The binder covers a helical surface on a methyl-accepting chemotaxis protein from Paenibacillus. Leucine, isoleucine, valine and phenylalanine side chains make much of this surface hydrophobic, with small, polar and charged residues lying among them. All structures and effects on binding described here are computed predictions, and none has been measured.

Target sequence: MTNKNELMTIVGQMADTLAQATERLSSVAQDSDSLARISQQLLAQSQTSNEDAKKTDEVLAFIRHVAGQTNLLGLNASIESARAGEMGRGFAVVASEIRKLSLDTISSAEKIQDILSNIRQTTDSISSTVREIHTIGQRQVTSAAGIEASMREIEAMSRQLSTFVSRL

Starting minibinder, 68 residues: ARRRRSAAARARRRIRRLIRLIRIAGRFYDPERGERLIERLIAEYDANPGLFSAIASDEAFDALLDRL

Backbone model:
């Protein structure tokens, strides 16, 4: 009788532990759904970043073209100022400054293009990491389902044990 | 005479286009420097407009600037 009561207590504790484990598995399933949603959001953000980088590249190419043409016009202005002699001295200073501004503009645009290349590399790395997170989430769902199946088997054995103990 | 009037009209168009180019590059790199340079360019043009008549440009480049 005392041994029967101890066995019934152990079976009851098993049932409680299984219920808690099942509840924790439900939380894991919720977390897996959240990971999938967050992963999709991050991939969409990465796509937007790449599109913005492409648009910025186009603007920088335009700026370099403008600066190149400004430099050419500055060169022509330098030639005309030289041909004008003393009368062209003020214009020669302006022509020199036009060319300096043009070259500084090109250099600045190239530096921004380098930064933008680094941003695209970082965005690609984020996309790769997010795909890995998605894969981990899928494995988590599969693992939780396997554990849940094992819990049902243990629950069935617990019921069989409870019946056996009650006949003693 | 007609050729000289056409050259003066081209020079005036070229100076306006050059001002736009300097403004774009300046706004991108150094706006105050760009605007000071434009003021000096206008002053030099007003002092001797004939000097600018030979500044070269082309129609494709002017068309690009019109989209700005």
């Amino acid at each position: 009788m005392t041994n029967k009561n101890e066995l019934m207590t152990i079976v009851g504790q098993m049932a409680d532990t299984l219920a808690q484990a099942t509840e924790r598995l439900s939380s894991v399933a919720q977390d897996s759904d959240s990971l999938a949603r967050i992963s999709q959001q991050l991939l969409a953000q990465s796509q937007t970043s790449n599109e913005d980088a492409k648009k910025t590249d186009e603007v920088l190419a335009f700026i370099r073209h403008v600066a190149g043409q400004t430099n050419l016009l500055g060169l022509n202005a330098s030639i005309e100022s030289a041909r004008a002699g003393e009368m062209g001295r003020g214009f020669a200073v302006v022509a020199s400054e036009i060319r300096k501004l043009s070259l500084d503009t090109i250099s600045s645009a190239e530096k921004i293009q380098d930064i933008l290349s680094n941003i695209r590399q970082t965005t690609d790395s984020i996309s790769s990491t997010v795909r890995e997170i998605h894969t981990i989430g899928q494995r988590q769902v599969t693992s939780a389902a396997g554990i849940e199946a094992s819990m049902r088997e243990i629950e069935a054995m617990s019921r069989q044990l409870s019946t056996f103990v009650s006949r003693l | 005479a007609r050729r000289r009037r056409s050259a003066a009209a081209r020079a005036r168009r070229r100076i306006r286009r050059l001002i736009r180019l300097i403004r774009i590059a300046g706004r991108f790199y150094d706006p105050e420097r760009g605007e000071r340079l434009i003021e000096r360019l206008i002053a030099e043009y007003d002092a001797n407009p004939g000097l600018f008549s030979a500044i070269a440009s082309d129609e494709a480049f002017d068309a690009l600037l019109d989209r700005l």

In the starting model, the binder's first helix lays Leu18, Leu21, Ile22, Ile24, Ala25, Phe28 and Tyr29 against the target. Its second helix contributes Arg33, Leu37, Leu41 and Glu44, and its third Leu51 and Phe52. Each variant is made from, and compared with, the best design so far, called the baseline. Substitutions always refer to the binder.

## Variant 1

Ile22→Tyr/Ile24→Trp gives much lower predicted affinity. In the baseline, these isoleucines rest on target Ile98 and Val66, respectively, whereas the variant cannot be placed reliably. The aromatic rings may be too bulky for these aliphatic contacts, though their separate effects are unknown.

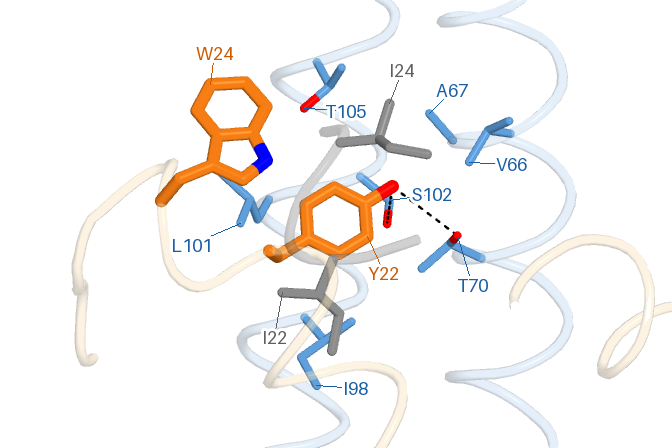
Ile22→Tyr/Ile24→Trp near target Val66 and Ile98, with old side chains in gray, new ones in orange and target residues in blue. Each close-up shows one of several predicted models, with close polar atoms joined by dashes; the text follows the consensus of the predictions, so the two can differ.

## Variant 2

With Arg33→His/Ala56→Asp, the modelled interaction gets much weaker, and the binding geometry becomes uncertain. Binder Arg33 lies against target Leu101 and forms a salt bridge with Asp104, which a shorter, mostly neutral histidine is unlikely to keep. The new charge at loop position 56, near target Asn76, may also contribute.

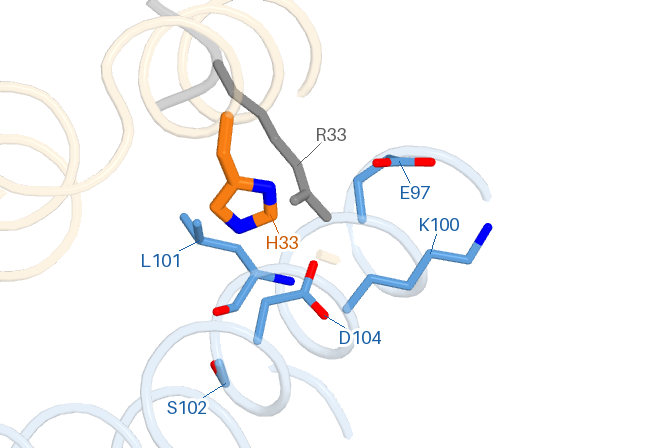
Arg33→His, overlaid on the baseline pose, with target Leu101 and Asp104.

## Variant 3

Leu18→Ile/Phe28→Ser lowers predicted affinity sharply and leaves no dependable model of the complex. Binder Phe28 covers a patch formed by target Leu60, Ile63, Thr105, Ser108, Ala109 and Ile112, which a small, polar serine probably cannot fill. The accompanying isoleucine could also disturb the contact with target Leu73.

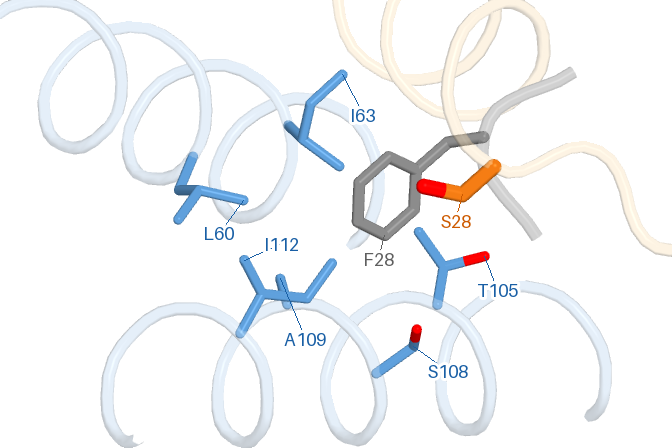
Phe28→Ser, overlaid on the baseline pose, with target Leu60, Ile63 and Ile112.

## Variant 4

The single substitution Glu44→Phe makes the modelled interaction far weaker. The glutamate sits against target Gly90 and Phe91. An aromatic neighbour might seem a natural partner for phenylalanine, but the variant has no well-defined placement, suggesting that a rigid, nonpolar ring fits this site poorly.

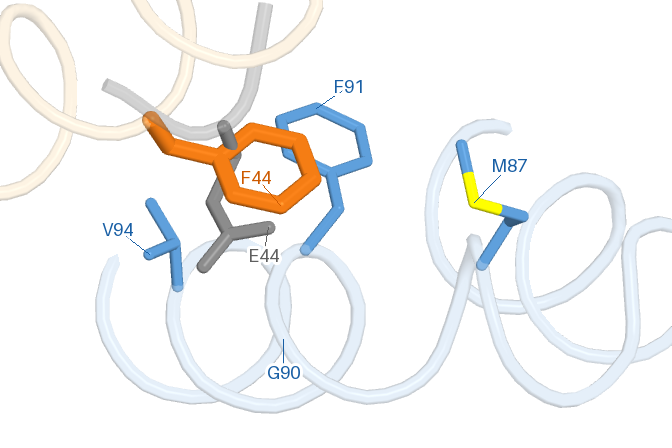
Glu44→Phe beside target Gly90 and Phe91.

## Variant 5

For Glu44→Ile/Ile55→Lys, predicted affinity is far lower. Both original residues border target Phe91, although binder Ile55 only grazes it. A branched side chain in one position and a charge in the other may disrupt the ring's surroundings, but the complex is too uncertain to confirm this.

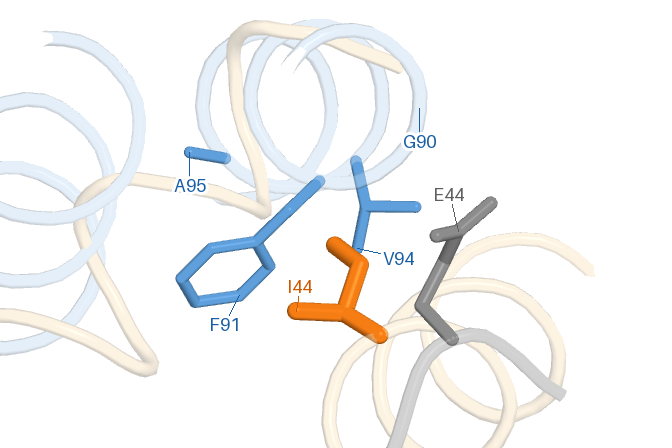
Glu44→Ile, superposed on the baseline pose, near target Gly90, Phe91 and Val94.

## Variant 6

Phe28→Ser/Leu37→Lys greatly weakens the modelled interaction, and no reliable arrangement emerges. Binder Leu37 nestles among target Val94, Glu97, Ile98 and Leu101. Lysine could in principle pair with the glutamate, but it brings charge into a mostly nonpolar site. Loss of the binder's Phe28 ring is an equally plausible cause.

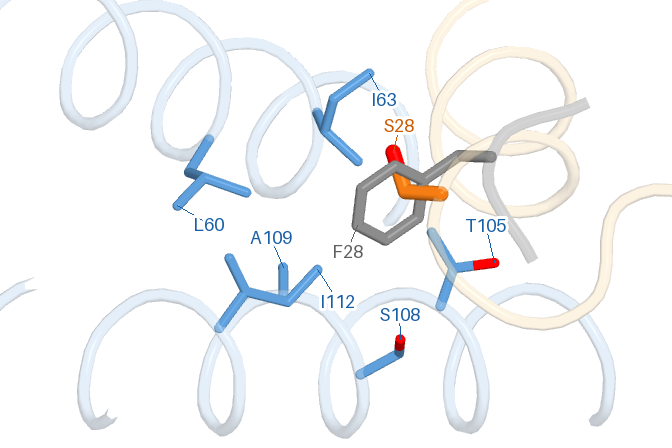
Phe28→Ser, superposed on the baseline pose, facing target Ile63, Thr105 and Ile112.

## Variant 7

After Leu37→Ala/Ile55→Gln, predicted affinity is much lower, with the binder's placement unresolved. Alanine is probably too short to reach across target Val94, Ile98 and Leu101 as leucine does. Glutamine meanwhile puts a polar group beside target Phe91, so either substitution could cost hydrophobic contact.

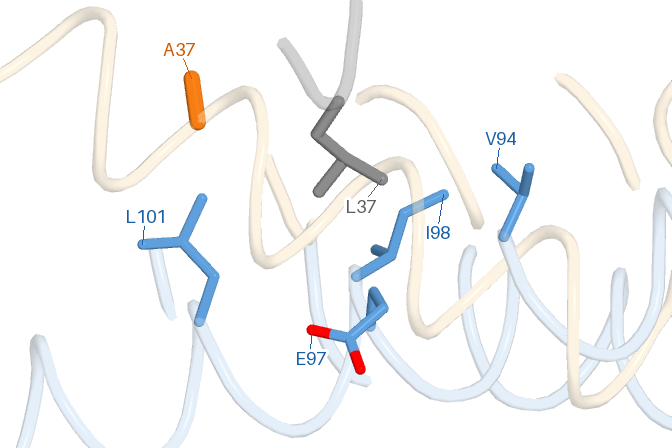
Leu37→Ala, overlaid on the baseline pose, with target Val94, Ile98 and Leu101.

## Variant 8

Leu18→Met/Phe28→Lys yields a far weaker modelled interaction and no trustworthy geometry. Methionine preserves the nonpolar character of the residue facing target Leu73. Lysine is the more drastic change, offering a flexible, charged chain where a flat ring meets target Leu60, Ile63 and Ile112, but its effect is not isolated.

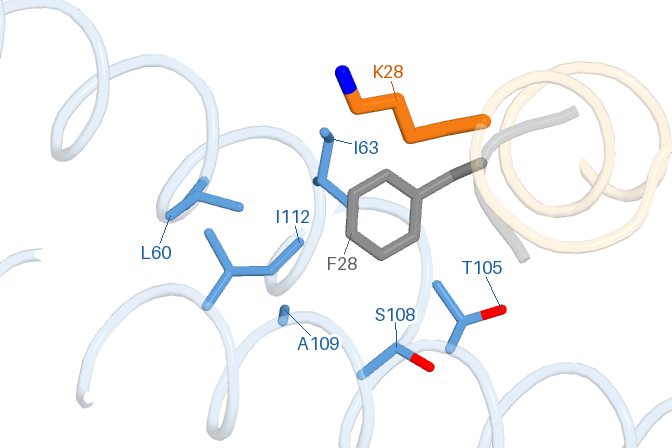
Phe28→Lys near target Leu60, Ile63 and Ile112.

## Variant 9

With Arg40→Ile/Leu51→Phe, predicted affinity is lower. Binder Arg40 only brushes target Val93, Val94 and Glu97, while binder Leu51 leans on target Phe91. A second ring might crowd that phenylalanine, although the variant's contacts cannot be assigned with confidence.

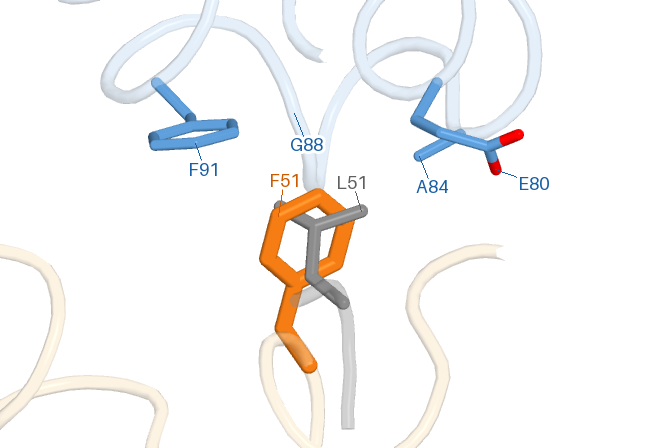
Leu51→Phe near target Glu80, Ala84 and Phe91.

## Variant 10

Arg40→Ala gives higher predicted affinity and becomes the baseline. The arginine's glancing contacts with target Val93, Val94 and Glu97 shrink to a light touch on Val94, so direct contacts do not explain the gain. Alanine may help by supporting the helix while removing a long, flexible chain from the interface edge.

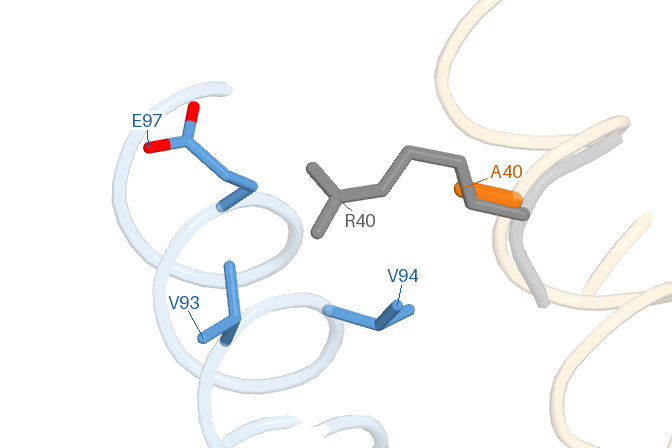
Arg40→Ala opposite target Val93, Val94 and Glu97.

## Variant 11

Phe28→Leu/Asn48→His makes the modelled interaction much weaker, leaving the bound arrangement in doubt. Binder Asn48 scarcely reaches target Met87, whereas binder Phe28 spans a broad patch that includes target Leu60 and Ile112. Hydrophobicity alone may therefore be insufficient at position 28, although a contribution from the histidine cannot be excluded.

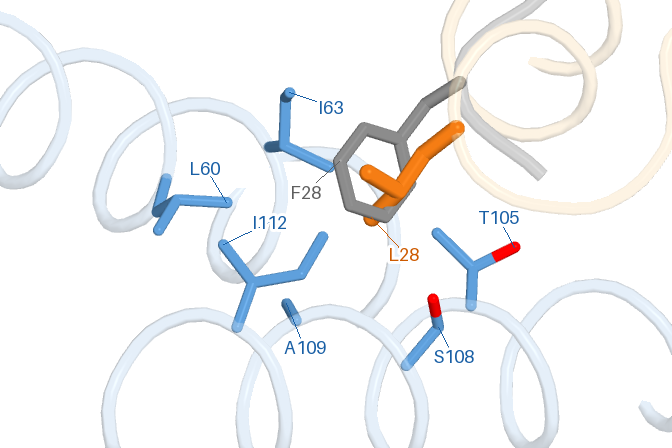
Phe28→Leu with target Leu60, Ile63 and Ile112.

## Variant 12

For Glu44→Arg/Leu51→Ile, predicted affinity is far lower. Arginine still lies against target Gly90 and Phe91, but lacks the hydrogen bond that the current baseline's glutamate makes to the Phe91 backbone. Isoleucine keeps contact with target Phe91 and adds Glu80. The missing bond is a plausible cause, since arginine cannot replace a carboxylate as an acceptor, but the altered shape at position 51 may also matter.

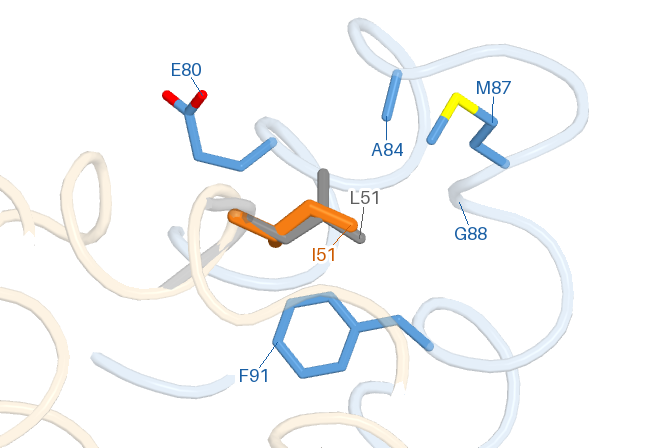
Leu51→Ile beside target Glu80 and Phe91.

## Variant 13

Leu21→Lys/Ala25→Asp weakens the modelled interaction severely. In the baseline, binder Leu21 meets target Thr70 and binder Ala25 meets target Thr105; the variant has no credible placement. Both substitutions bring charges toward neutral threonines, where the cost of shedding water probably goes unrepaid.

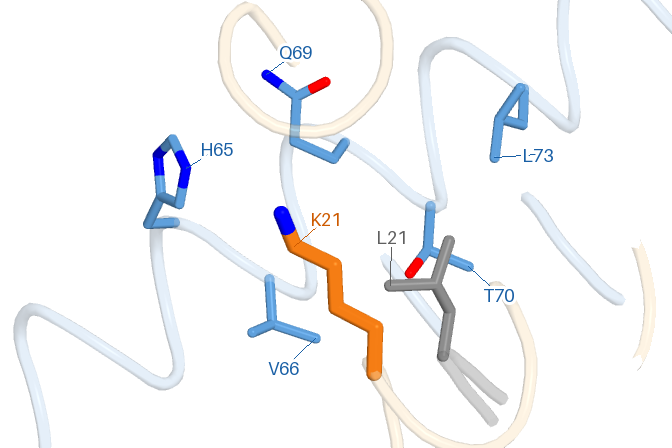
Lysine from Leu21→Lys, overlaid on the baseline pose, near target Val66, Thr70 and Leu73.

## Variant 14

With Gly26→Val, predicted affinity is much lower and the complex is poorly defined. The glycine makes only marginal contact with target Leu101, so lost contact explains little. A β-branched valine might crowd the interface or disturb the binder's own helices.

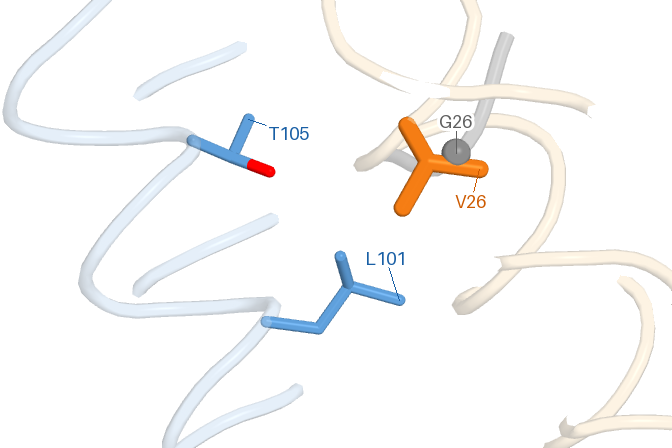
Gly26→Val near target Leu101 and Thr105.

## Variant 15

Glu44→Tyr/Leu51→Glu produces a far weaker modelled interaction, without a dependable structure. Tyrosine replaces the carboxylate that bonds to the backbone of target Phe91, and glutamate replaces a leucine resting on the same residue. The pair probably mismatches both the polar and the nonpolar parts of this site.

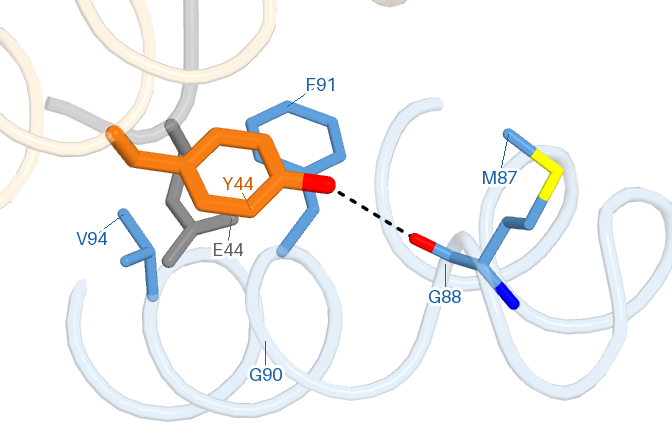
Glu44→Tyr with target Gly90, Phe91 and Val94.

## Variant 16

With Tyr29→Leu/Leu41→Met, the modelled interaction gets stronger, and both substitutions join the baseline. Tyrosine contacts target Leu101, Asp104, Thr105 and Ser108, of which leucine retains only Asp104. Methionine preserves the contact with target Val94.

Elsewhere, binder Ile55 and Ala56 settle against target Asn76, with the alanine forming a backbone hydrogen bond. The benefit may thus come from a shift in how the binder sits, though neither substitution can be credited alone.

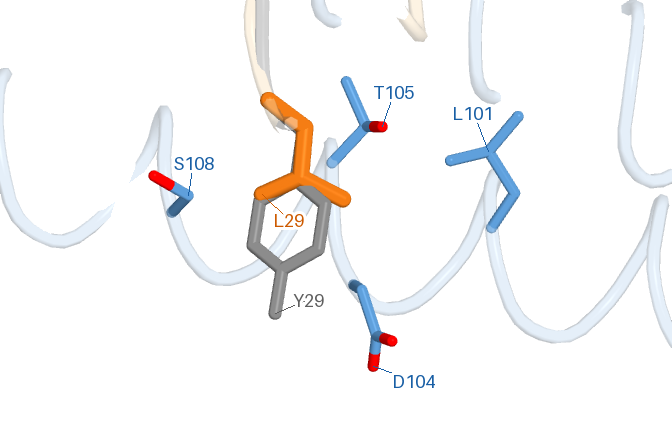
Tyr29→Leu beside target Leu101, Asp104, Thr105 and Ser108.

## Variant 17

Met41→Tyr/Ile55→Lys lowers predicted affinity. Tyrosine still meets target Val94, but lysine holds none of the isoleucine's contacts with target Asn76, Ala77 and Phe91. Binder Ala56 loses its contact and hydrogen bond with target Asn76, and binder Ala54 leaves target Glu80.

New contacts, from binder Leu21 to target Gln69 and from binder Phe61 to target Leu73 and Asn76, apparently do not compensate. The pattern suggests that the loop needs a hydrophobic anchor, although the tyrosine's bulk could also be responsible.

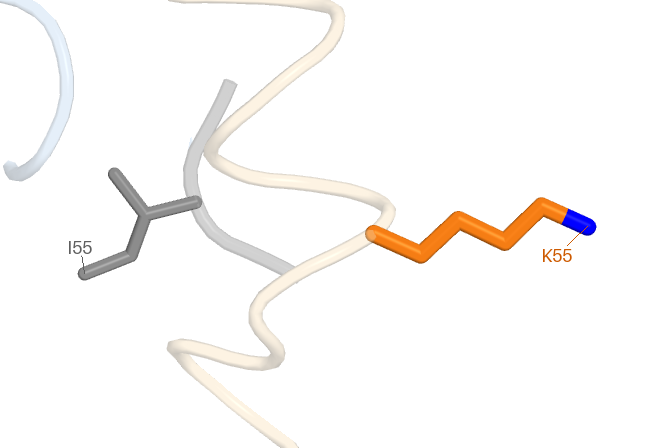
Ile55→Lys, with the previous binder laid onto the new pose and no target residue near enough to draw.

## Variant 18

Met41→Val/Ala56→Arg raises predicted affinity, and both substitutions are kept. Valine maintains contact with target Val94. Arginine retains the backbone hydrogen bond to target Asn76, although binder residues 55 and 56 no longer nestle against that residue. Binder Leu18 gains contact with target Ile98, and binder Glu44 with target Val94. A smaller residue 41 may let the helices seat more closely, but the two effects are not separated.

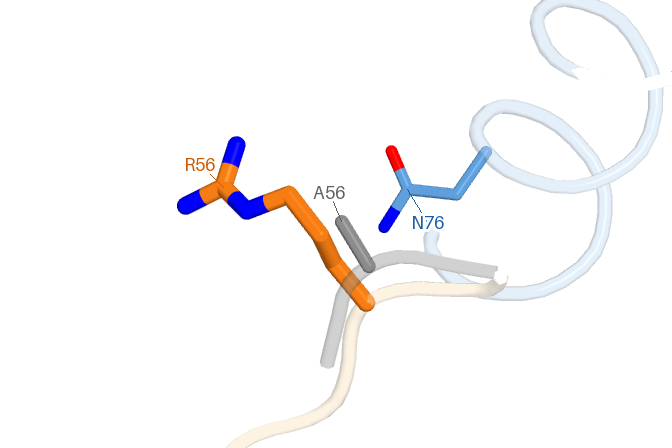
Ala56→Arg beside target Asn76.

## Final design

Variant 18 is the best overall, with far higher predicted affinity than the starting design. Its net changes are Tyr29→Leu/Arg40→Ala/Leu41→Val/Ala56→Arg, and its interface is modelled with confidence.

Final sequence: ARRRRSAAARARRRIRRLIRLIRIAGRFLDPERGERLIEAVIAEYDANPGLFSAIRSDEAFDALLDRL

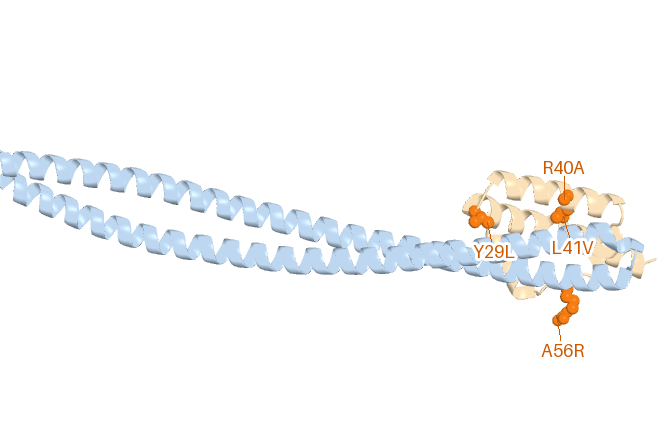
The final complex, with the target in pale blue, the binder in pale orange and side chains that differ from the start as orange spheres.

## What the target wants from a binder

The predictions favor a closely fitted hydrophobic face. Binder Phe28 supplies a ring for the patch around target Leu60, Ile63 and Ile112. Binder Leu18, Ile22 and Leu37 provide aliphatic contacts to target Ile98, while binder Leu51, Phe52 and Ile55 surround target Phe91. Binder Leu64 and Leu68 cover target Phe62 but remain untested.

The favored models also keep specific polar links: binder Arg33 to target Asp104, binder Glu44 to the backbone of target Phe91, and the binder backbone at position 56 to target Asn76. Alanine is preferred to arginine at binder position 40, and aliphatic residues are accommodated at 29 and 41.

The predictions argue against charges at binder positions 21, 25, 28, 37, 51 and 55, extra bulk at 22, 24 and 26, smaller residues at 28 and 37, and replacement of Arg33 or Glu44. Only the warnings for positions 26 and 44 have support from single substitutions; the others are inferred from pairs.